A minibinder on the helical face of a phage associated protein

Target, phage associated protein from Neisseria weaveri (possibly one domain of it): MGFFDEATEYLKQMFDSANNTDDPGYLKPLAYMGMIYGLVDDAGYVIERLKRMESLEPNYQDDLERIYLLLKDTEVSQSAMVQAILAAKKLLAEKGLQIPTYSFGYSVEYDIFIELKMLCFETDVERLAEADESLSRLLVDMEESVDKNLINFNISCRPYNPSYGIGS
Starting design, an 83-residue minibinder: MSEKIEEAVEIARELAGKGSPREVADRLVAELKRRFPEDFDEETAKDIGYFVEAILARKGLSEDSFAYLLRNFLEFMDMLRNQ

In silico complex, binder last:
Amino acid sequence: MGFFDEATEYLKQMFDSANNTDDPGYLKPLAYMGMIYGLVDDAGYVIERLKRMESLEPNYQDDLERIYLLLKDTEVSQSAMVQAILAAKKLLAEKGLQIPTYSFGYSVEYDIFIELKMLCFETDVERLAEADESLSRLLVDMEESVDKNLINFNISCRPYNPSYGIGS
Amino acid sequence: MSEKIEEAVEIARELAGKGSPREVADRLVAELKRRFPEDFDEETAKDIGYFVEAILARKGLSEDSFAYLLRNFLEFMDMLRNQ
């Protein structure tokens, strides 16, 4: 449980050193990891650097950059994102759910909604639904107690099957 | 694929602290190339080495935190490879 906080703080410090290199092989995974840890402002600066270097693949850059820009438009704070994602990781870990990977989704039809899907090793539909409901309650509480702009953001628990790749 | 990533993470745990960040990164990359030659081409191995060295350069990181960060990084590299 405590290692989630330590890993997040360490990743934040890695962004402090990110200006020491222009290597896309380092900056691309750093930006991705920042986004899935809630370090959206830090990741955003790296994404903008990668764009100026013309080093982002179309499918990767378009999705990640778009999520960053949408999050920026909601005005949710990086602190709130970090807290929400940490709380979600701890909640799923307490339930014994492992999260091998993540996927972002969004909708802009009537309002901005961004979703971070925590893709879990679990096949029991009822366990996943219970965890997803618990995450929903957690986020509603944090909207009230941490940042009202979390109303535009959701974290969900979804099944992951490593035999078919990420997010399938 | 995630089984290979978990194995890579466990190798990294065993190597951590047994040398400088550069030495650990080099050993990890060498072992990954030996065990999984089709999964870690030369460019991917270089990126893994650089990232592992960067992770280990700062003191005070527990083995669990190191493993967690490395797992996230390897999942990203696997995602890029399978695009």

The binder meets the target mostly on helices. One part of the site runs along the target's F3, F4, E6, A7, Y10, Q13 and M14, and another along G25, Y26, K28, P29, Y32, M33, I36 and Y37. Around these lie the acidic D23 in a loop, K89 in a helix, P100 in a loop and Y102 in a strand. It is a largely greasy, aromatic surface, with acidic groups at E6 and D23.

The binder covers this surface with its third and fourth helices and the loop between them. In helix 3, F51 sits against the target's M14, Y26 and M33, while D47 lies near D23. In the loop, R58 and S62 hold Y10 and E6. In helix 4, S65, Y68, L69, N72, F73 and F76 run across the target from F3 to P29 and Y32.

Both the structures and the verdicts on binding described here come from computer prediction; nothing has been measured. Each variant is compared with the parent, the best design so far, and replaces it only if predicted to bind better. The starting design is the first parent.

The first variant carries R58E, in the loop between helices 3 and 4. The swap is predicted to be strongly deleterious, and the parent stays. In the parent, R58 lies against the target's Y10 and Q13, hydrogen bonds to Q13, and makes a further hydrogen bond to Y10 through its own backbone. The model finds no reliable placement for E58, so no new contacts can be read. The likely problem is the reversal of charge, from positive to negative.

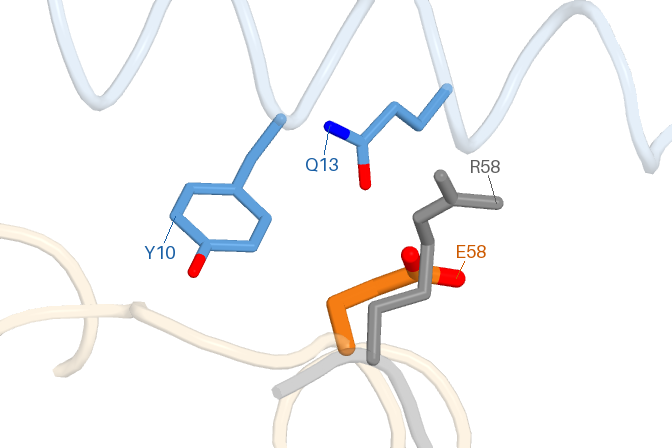
Close-up of R58E, with the old side chain in gray, the new one in orange and the target's Y10 and Q13 in blue. The close-ups each come from a single predicted structure, whose polar contacts are dashed; some don't hold up in repeat predictions, and the text doesn't count them.

The next variant carries D47N, in helix 3. Computed binding goes up by a large margin, and this variant becomes the parent. D47 rests on the target's G25 and places its negative charge close to that of D23. N47 is nearly the same size but neutral; it hydrogen bonds to D23 and touches Y26. The binder's K46 also forms a salt bridge with D23 in the new model. Relief of the repulsion between two acids is a reasonable inference, since this swap is made alone.

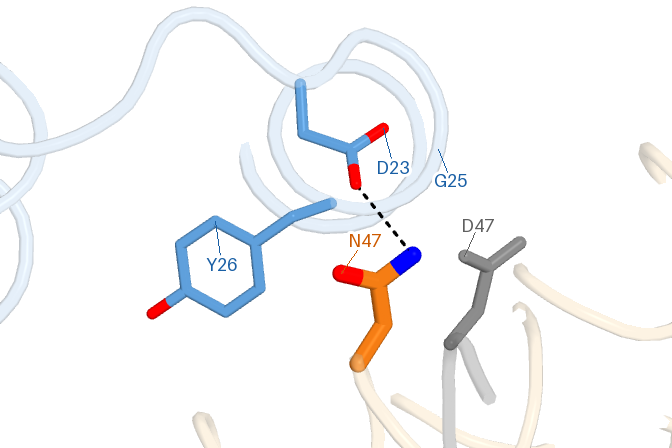
Close-up of D47N beside the target's D23, G25 and Y26.

Two swaps come together in the following variant: F51M in helix 3 and L69Y in helix 4. It is predicted to bind far more weakly, and the parent is kept. F51 lies against the target's M14, Y26 and M33, and L69 against A7 and Y37. Neither M51 nor Y69 has a dependable modelled position, so the contacts give no explanation, and the pair alone cannot show which swap does the harm.

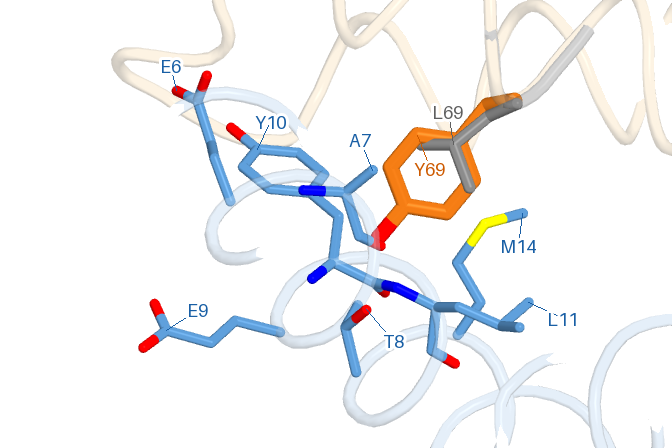
Close-up of L69Y, laid onto the earlier design's pose, near the target's E6, A7, T8, E9, Y10, L11 and M14.

Another pair follows: Y50R in helix 3 and S65A at the start of helix 4. Together they are predicted to be beneficial, and the variant becomes the parent. Y50 touches the target's Y26; R50 keeps that contact and adds T21. S65 hydrogen bonds to E6 and to the backbone of F3 while resting on E6 and A7. A65 gives up both hydrogen bonds and keeps the packing. The positive charge of R50 plausibly suits a region that contains the acidic D23, but the gain belongs to the pair and cannot be divided between them.

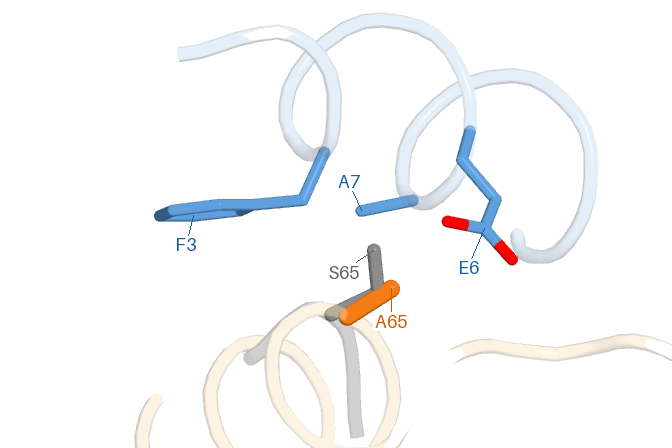
Close-up of S65A at the target's F3, E6 and A7.

Next come A45L in helix 3 and F76T in helix 4. Computed binding goes up again, and the variant is carried forward as the parent. Position 45 has no lasting contact with the target either before or after its swap. F76 lies against the target's P29, Y32, M33 and I36; the smaller T76 keeps only P29 and Y32. N47 also loses its hydrogen bond to D23. The contacts therefore shrink while the prediction improves, and they do not explain why. Nor can the two swaps be told apart.

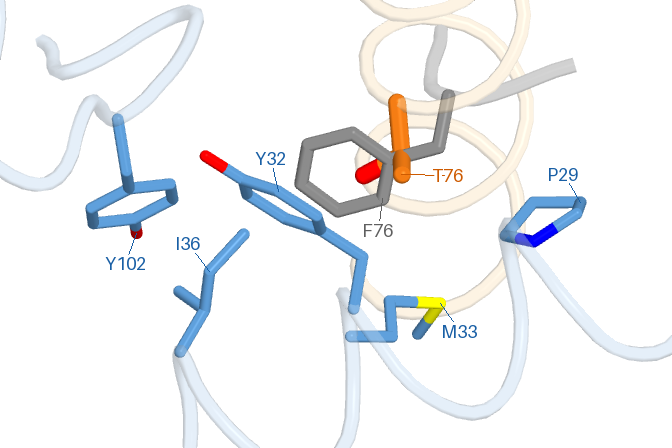
Close-up of F76T near the target's P29, Y32, M33, I36 and Y102.

The variant after that combines Y68W and R71D, both in helix 4. It is predicted to be neutral, so the parent stays. Y68 touches the target's F3, F4, A7 and Y37 and hydrogen bonds to K89 and Y102. W68 still lies on F3 and F4, now also touches K89, and hydrogen bonds to Y37 instead. R71 only grazes I99 and P100, and D71 has no stable contact at all. One large aromatic ring replacing another may preserve much of the packing at position 68, which would fit the level result.

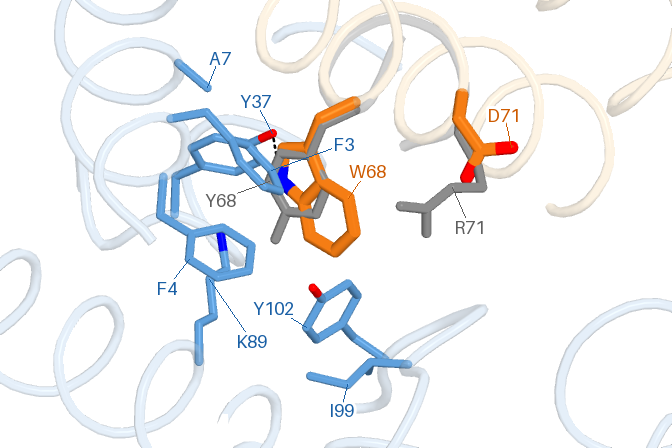
Close-up of Y68W and R71D, with the target's F3, F4, A7, Y37, K89, I99 and Y102.

L61S, in the loop, and E75D, in helix 4, are tried together. Predicted binding is about the same, and the parent is unchanged. L61 covers the target's E6 and Y10 and hydrogen bonds to Y10 through its backbone; S61 touches only Y10. The backbones of the neighbouring G60 and S62 now hydrogen bond to Y10, while the one from S62 to E6 is lost. E75 rests on P100, whereas D75 makes only fleeting contact with P100 and T101. The new loop contacts may offset the lost ones, though that is only an inference.

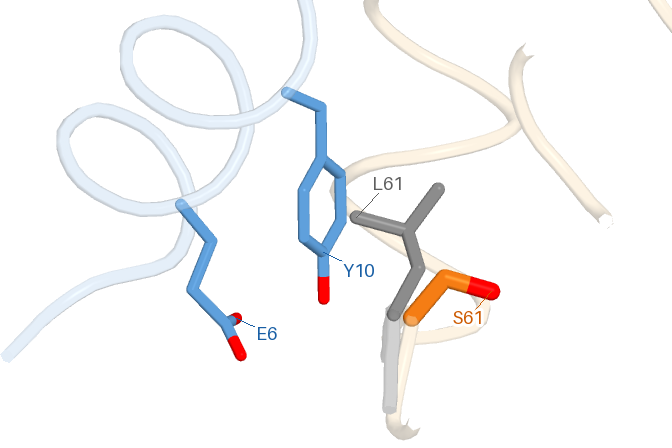
Close-up of L61S at the target's E6 and Y10.

A65F is a single swap at the start of helix 4. It is predicted to be strongly deleterious, and the parent remains. A65 sits on the target's E6 and A7. F65 touches both and reaches F3 and Y10 as well, so the direct contacts grow even as the prediction falls. Nearby, L61 loses its contact with E6, S62 loses its backbone hydrogen bond to E6, and I55 leaves M14. A bulky aromatic ring is probably a poor fit where a small side chain sat.

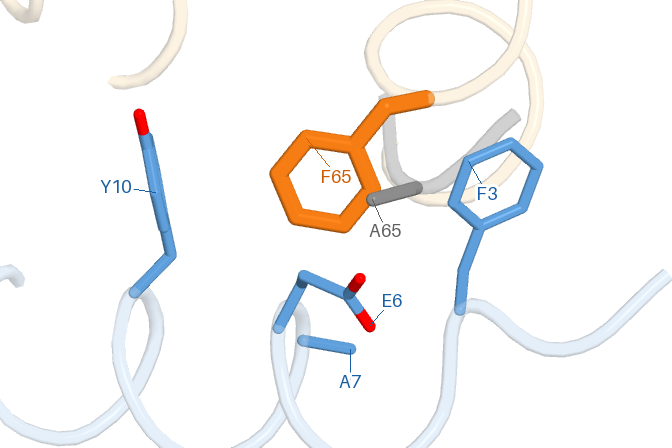
Close-up of A65F against the target's F3, E6, A7 and Y10.

In the next variant, R50K in helix 3 is joined by M77R in helix 4. The pair is predicted to bind more weakly, so the parent is retained. In the current parent, R50 forms a salt bridge with the target's D23 and lies against T21 and Y26. K50 keeps the salt bridge and the contact with Y26, and hydrogen bonds to T21. M77 rests on P29; R77 does too, and adds a hydrogen bond to the backbone of G25. On contacts alone both swaps look harmless, so the loss is unexplained and cannot be assigned to either.

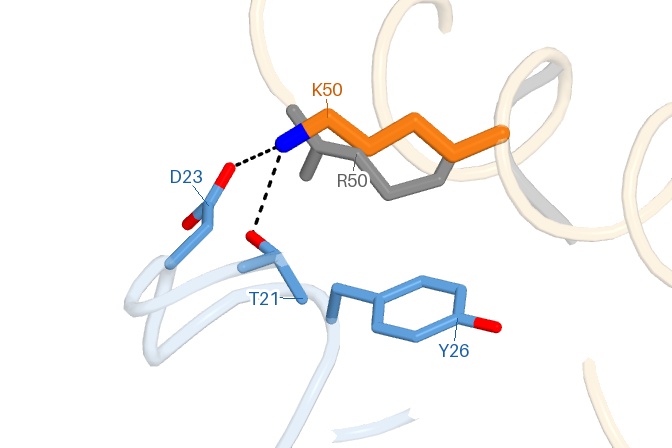
Close-up of R50K with the target's T21, D23 and Y26.

M77R returns, this time with M79A, also in helix 4. This variant too is predicted to be deleterious, and the parent holds. R77 again touches the target's P29 and hydrogen bonds to the backbone of G25. M79 lies against Y32 and Y164, while A79 has no lasting contact. Losing that greasy contact may contribute, but M77R is present as well, and neither swap is tested alone.

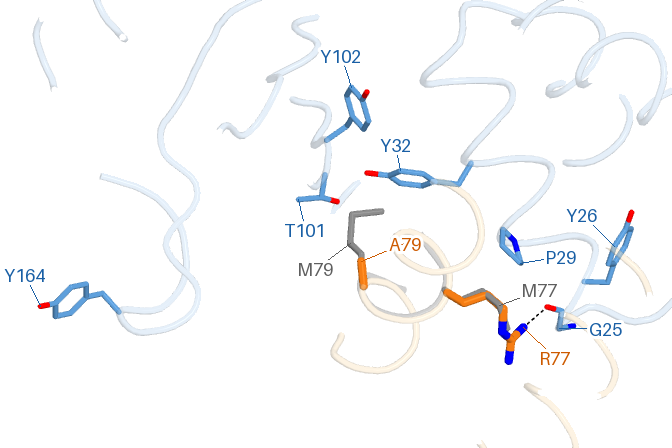
Close-up of M77R and M79A, with the target's G25, Y26, P29, Y32, T101, Y102 and Y164.

R71H, in helix 4, is made alone. Its effect is predicted to be neutral, and the parent does not change. R71 brushes the target's I99 and P100; H71 settles more firmly on P100. The exchange occurs where the parent has little hold on the target, which probably explains why so little changes.

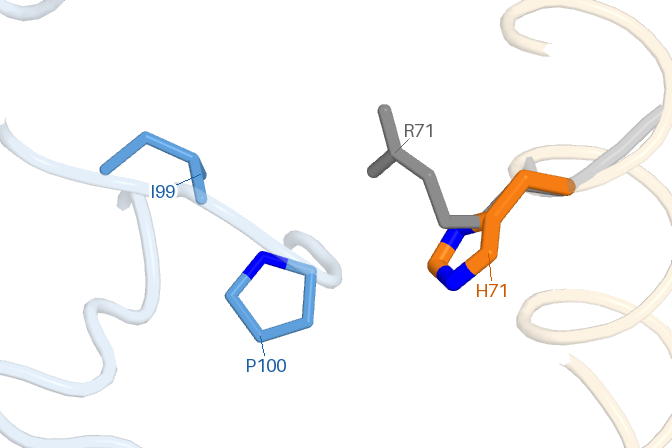
Close-up of R71H beside the target's I99 and P100.

L69Y now appears without a partner. Computed binding goes down, and the parent is kept. L69 touches the target's A7 and Y37. Y69 touches these along with Y10, L11 and M33, and hydrogen bonds to the backbone of A7. Elsewhere, R50 loses its salt bridge with D23, and L61 and S62 lose contacts with E6. The larger, more polar side chain seems to suit this spot less well than leucine, even with more contacts of its own.

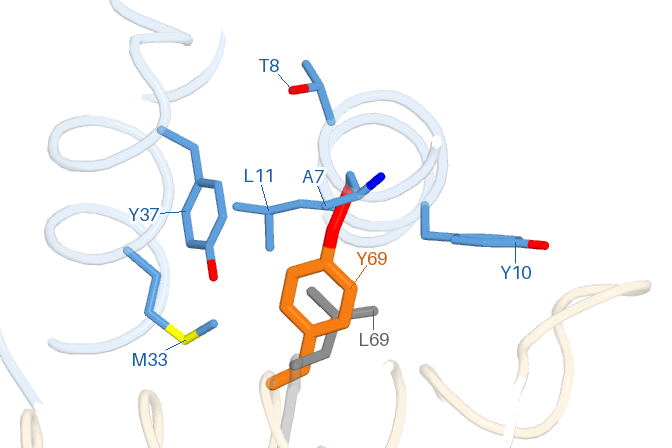
Close-up of L69Y among the target's A7, T8, Y10, L11, M33 and Y37.

R50A in helix 3 and A65R in helix 4 form the next pair. The variant is predicted to bind more weakly, leaving the parent in place. A50 still touches the target's Y26 but loses T21 and the salt bridge with D23. R65 touches F3 and forms a salt bridge with E6, while L61 and S62 lose their contacts with E6. Removing the positive charge at position 50 is a plausible cause, but the pair does not prove it.

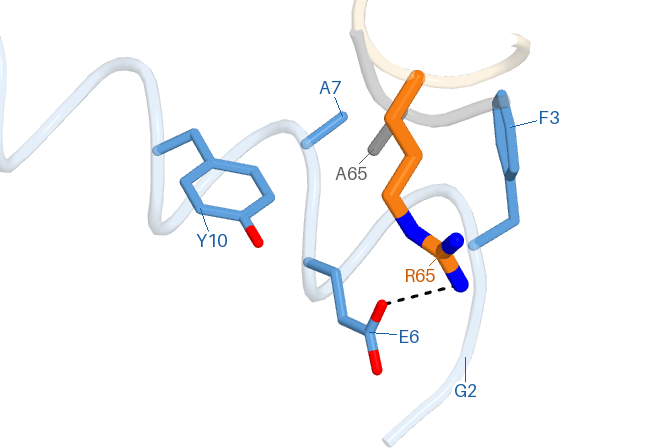
Close-up of A65R near the target's G2, F3, E6, A7 and Y10.

F51V in helix 3 and R58K in the loop are then combined. The prediction is neutral, and the parent stands. F51 lies on the target's M14, Y26 and M33, whereas V51 scarcely reaches Y26. K58 keeps the contacts of R58 with Y10 and Q13, including the backbone hydrogen bond to Y10. The binder's F73 gains L11 and M14, which may make up for some of the packing lost at position 51. Lysine also preserves the positive charge at position 58.

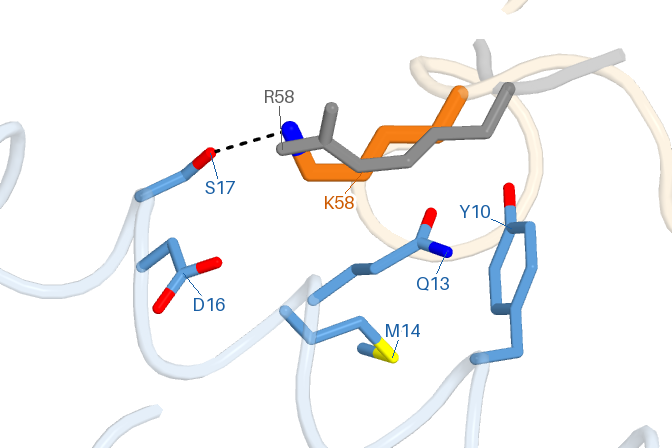
Close-up of R58K with the target's Y10, Q13, M14, D16 and S17.

The last variant carries A65K alone. It is predicted to be neutral, so the parent is not replaced. K65 touches the target's F3 and E6 and forms a salt bridge with E6, but gives up A7. L61 and S62 lose their contacts with E6, just as they do with A65R and R50A. The new attraction between opposite charges may roughly balance those losses.

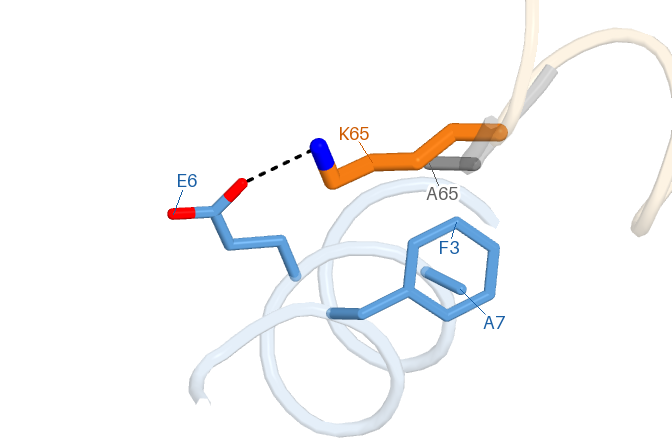
Close-up of A65K at the target's F3, E6 and A7.

The best design overall is therefore the parent that carries D47N, Y50R, S65A, A45L and F76T. It is predicted to bind far more tightly than the starting design.

Final design: MSEKIEEAVEIARELAGKGSPREVADRLVAELKRRFPEDFDEETLKNIGRFVEAILARKGLSEDAFAYLLRNFLETMDMLRNQ

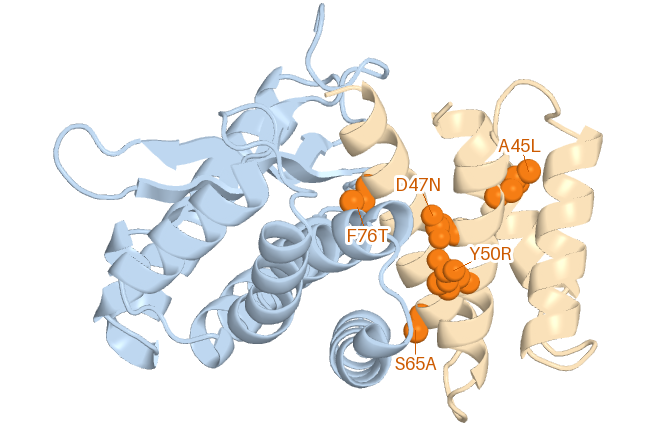
The whole final complex, with the target in pale blue, the binder in pale orange and the side chains that differ from the start as orange spheres.

What this target wants, as far as the predictions show, is a binder that respects charge around D23 and keeps its side chains well fitted along helix 4. Position 47 gives the clearest lesson: a neutral asparagine is favored over an aspartate near D23. Its hydrogen bond to D23 is less telling, because it is absent from the final model. At position 50, arginine is part of a favored pair and forms a salt bridge with D23 in the final design. The variants with lysine or alanine there fare worse, but each carries a second swap.

In the loop, position 58 favors a positive side chain beside Y10 and Q13. Glutamate is strongly disfavored, while lysine is tolerated alongside F51V. Position 61 accepts serine, at least together with E75D.

In helix 4, position 69 favors leucine against A7 and Y37; tyrosine is disfavored even alone. Position 65 suits a small alanine and tolerates lysine, which can pair with E6, but phenylalanine is strongly disfavored. An aromatic side chain at position 68 covers F3 and F4, and tryptophan appears to serve about as well as tyrosine. Methionines at 77 and 79 are the safer choice beside P29, Y32 and Y164, although their separate effects remain unresolved. Position 71 is permissive.

The predictions also caution against counting contacts. A65F and L69Y each touch more of the target and are still disfavored, while the pair containing F76T touches less and is favored. For this target, the things to avoid are acidic side chains near D23 or at position 58, and bulky aromatic ones at positions 65 and 69.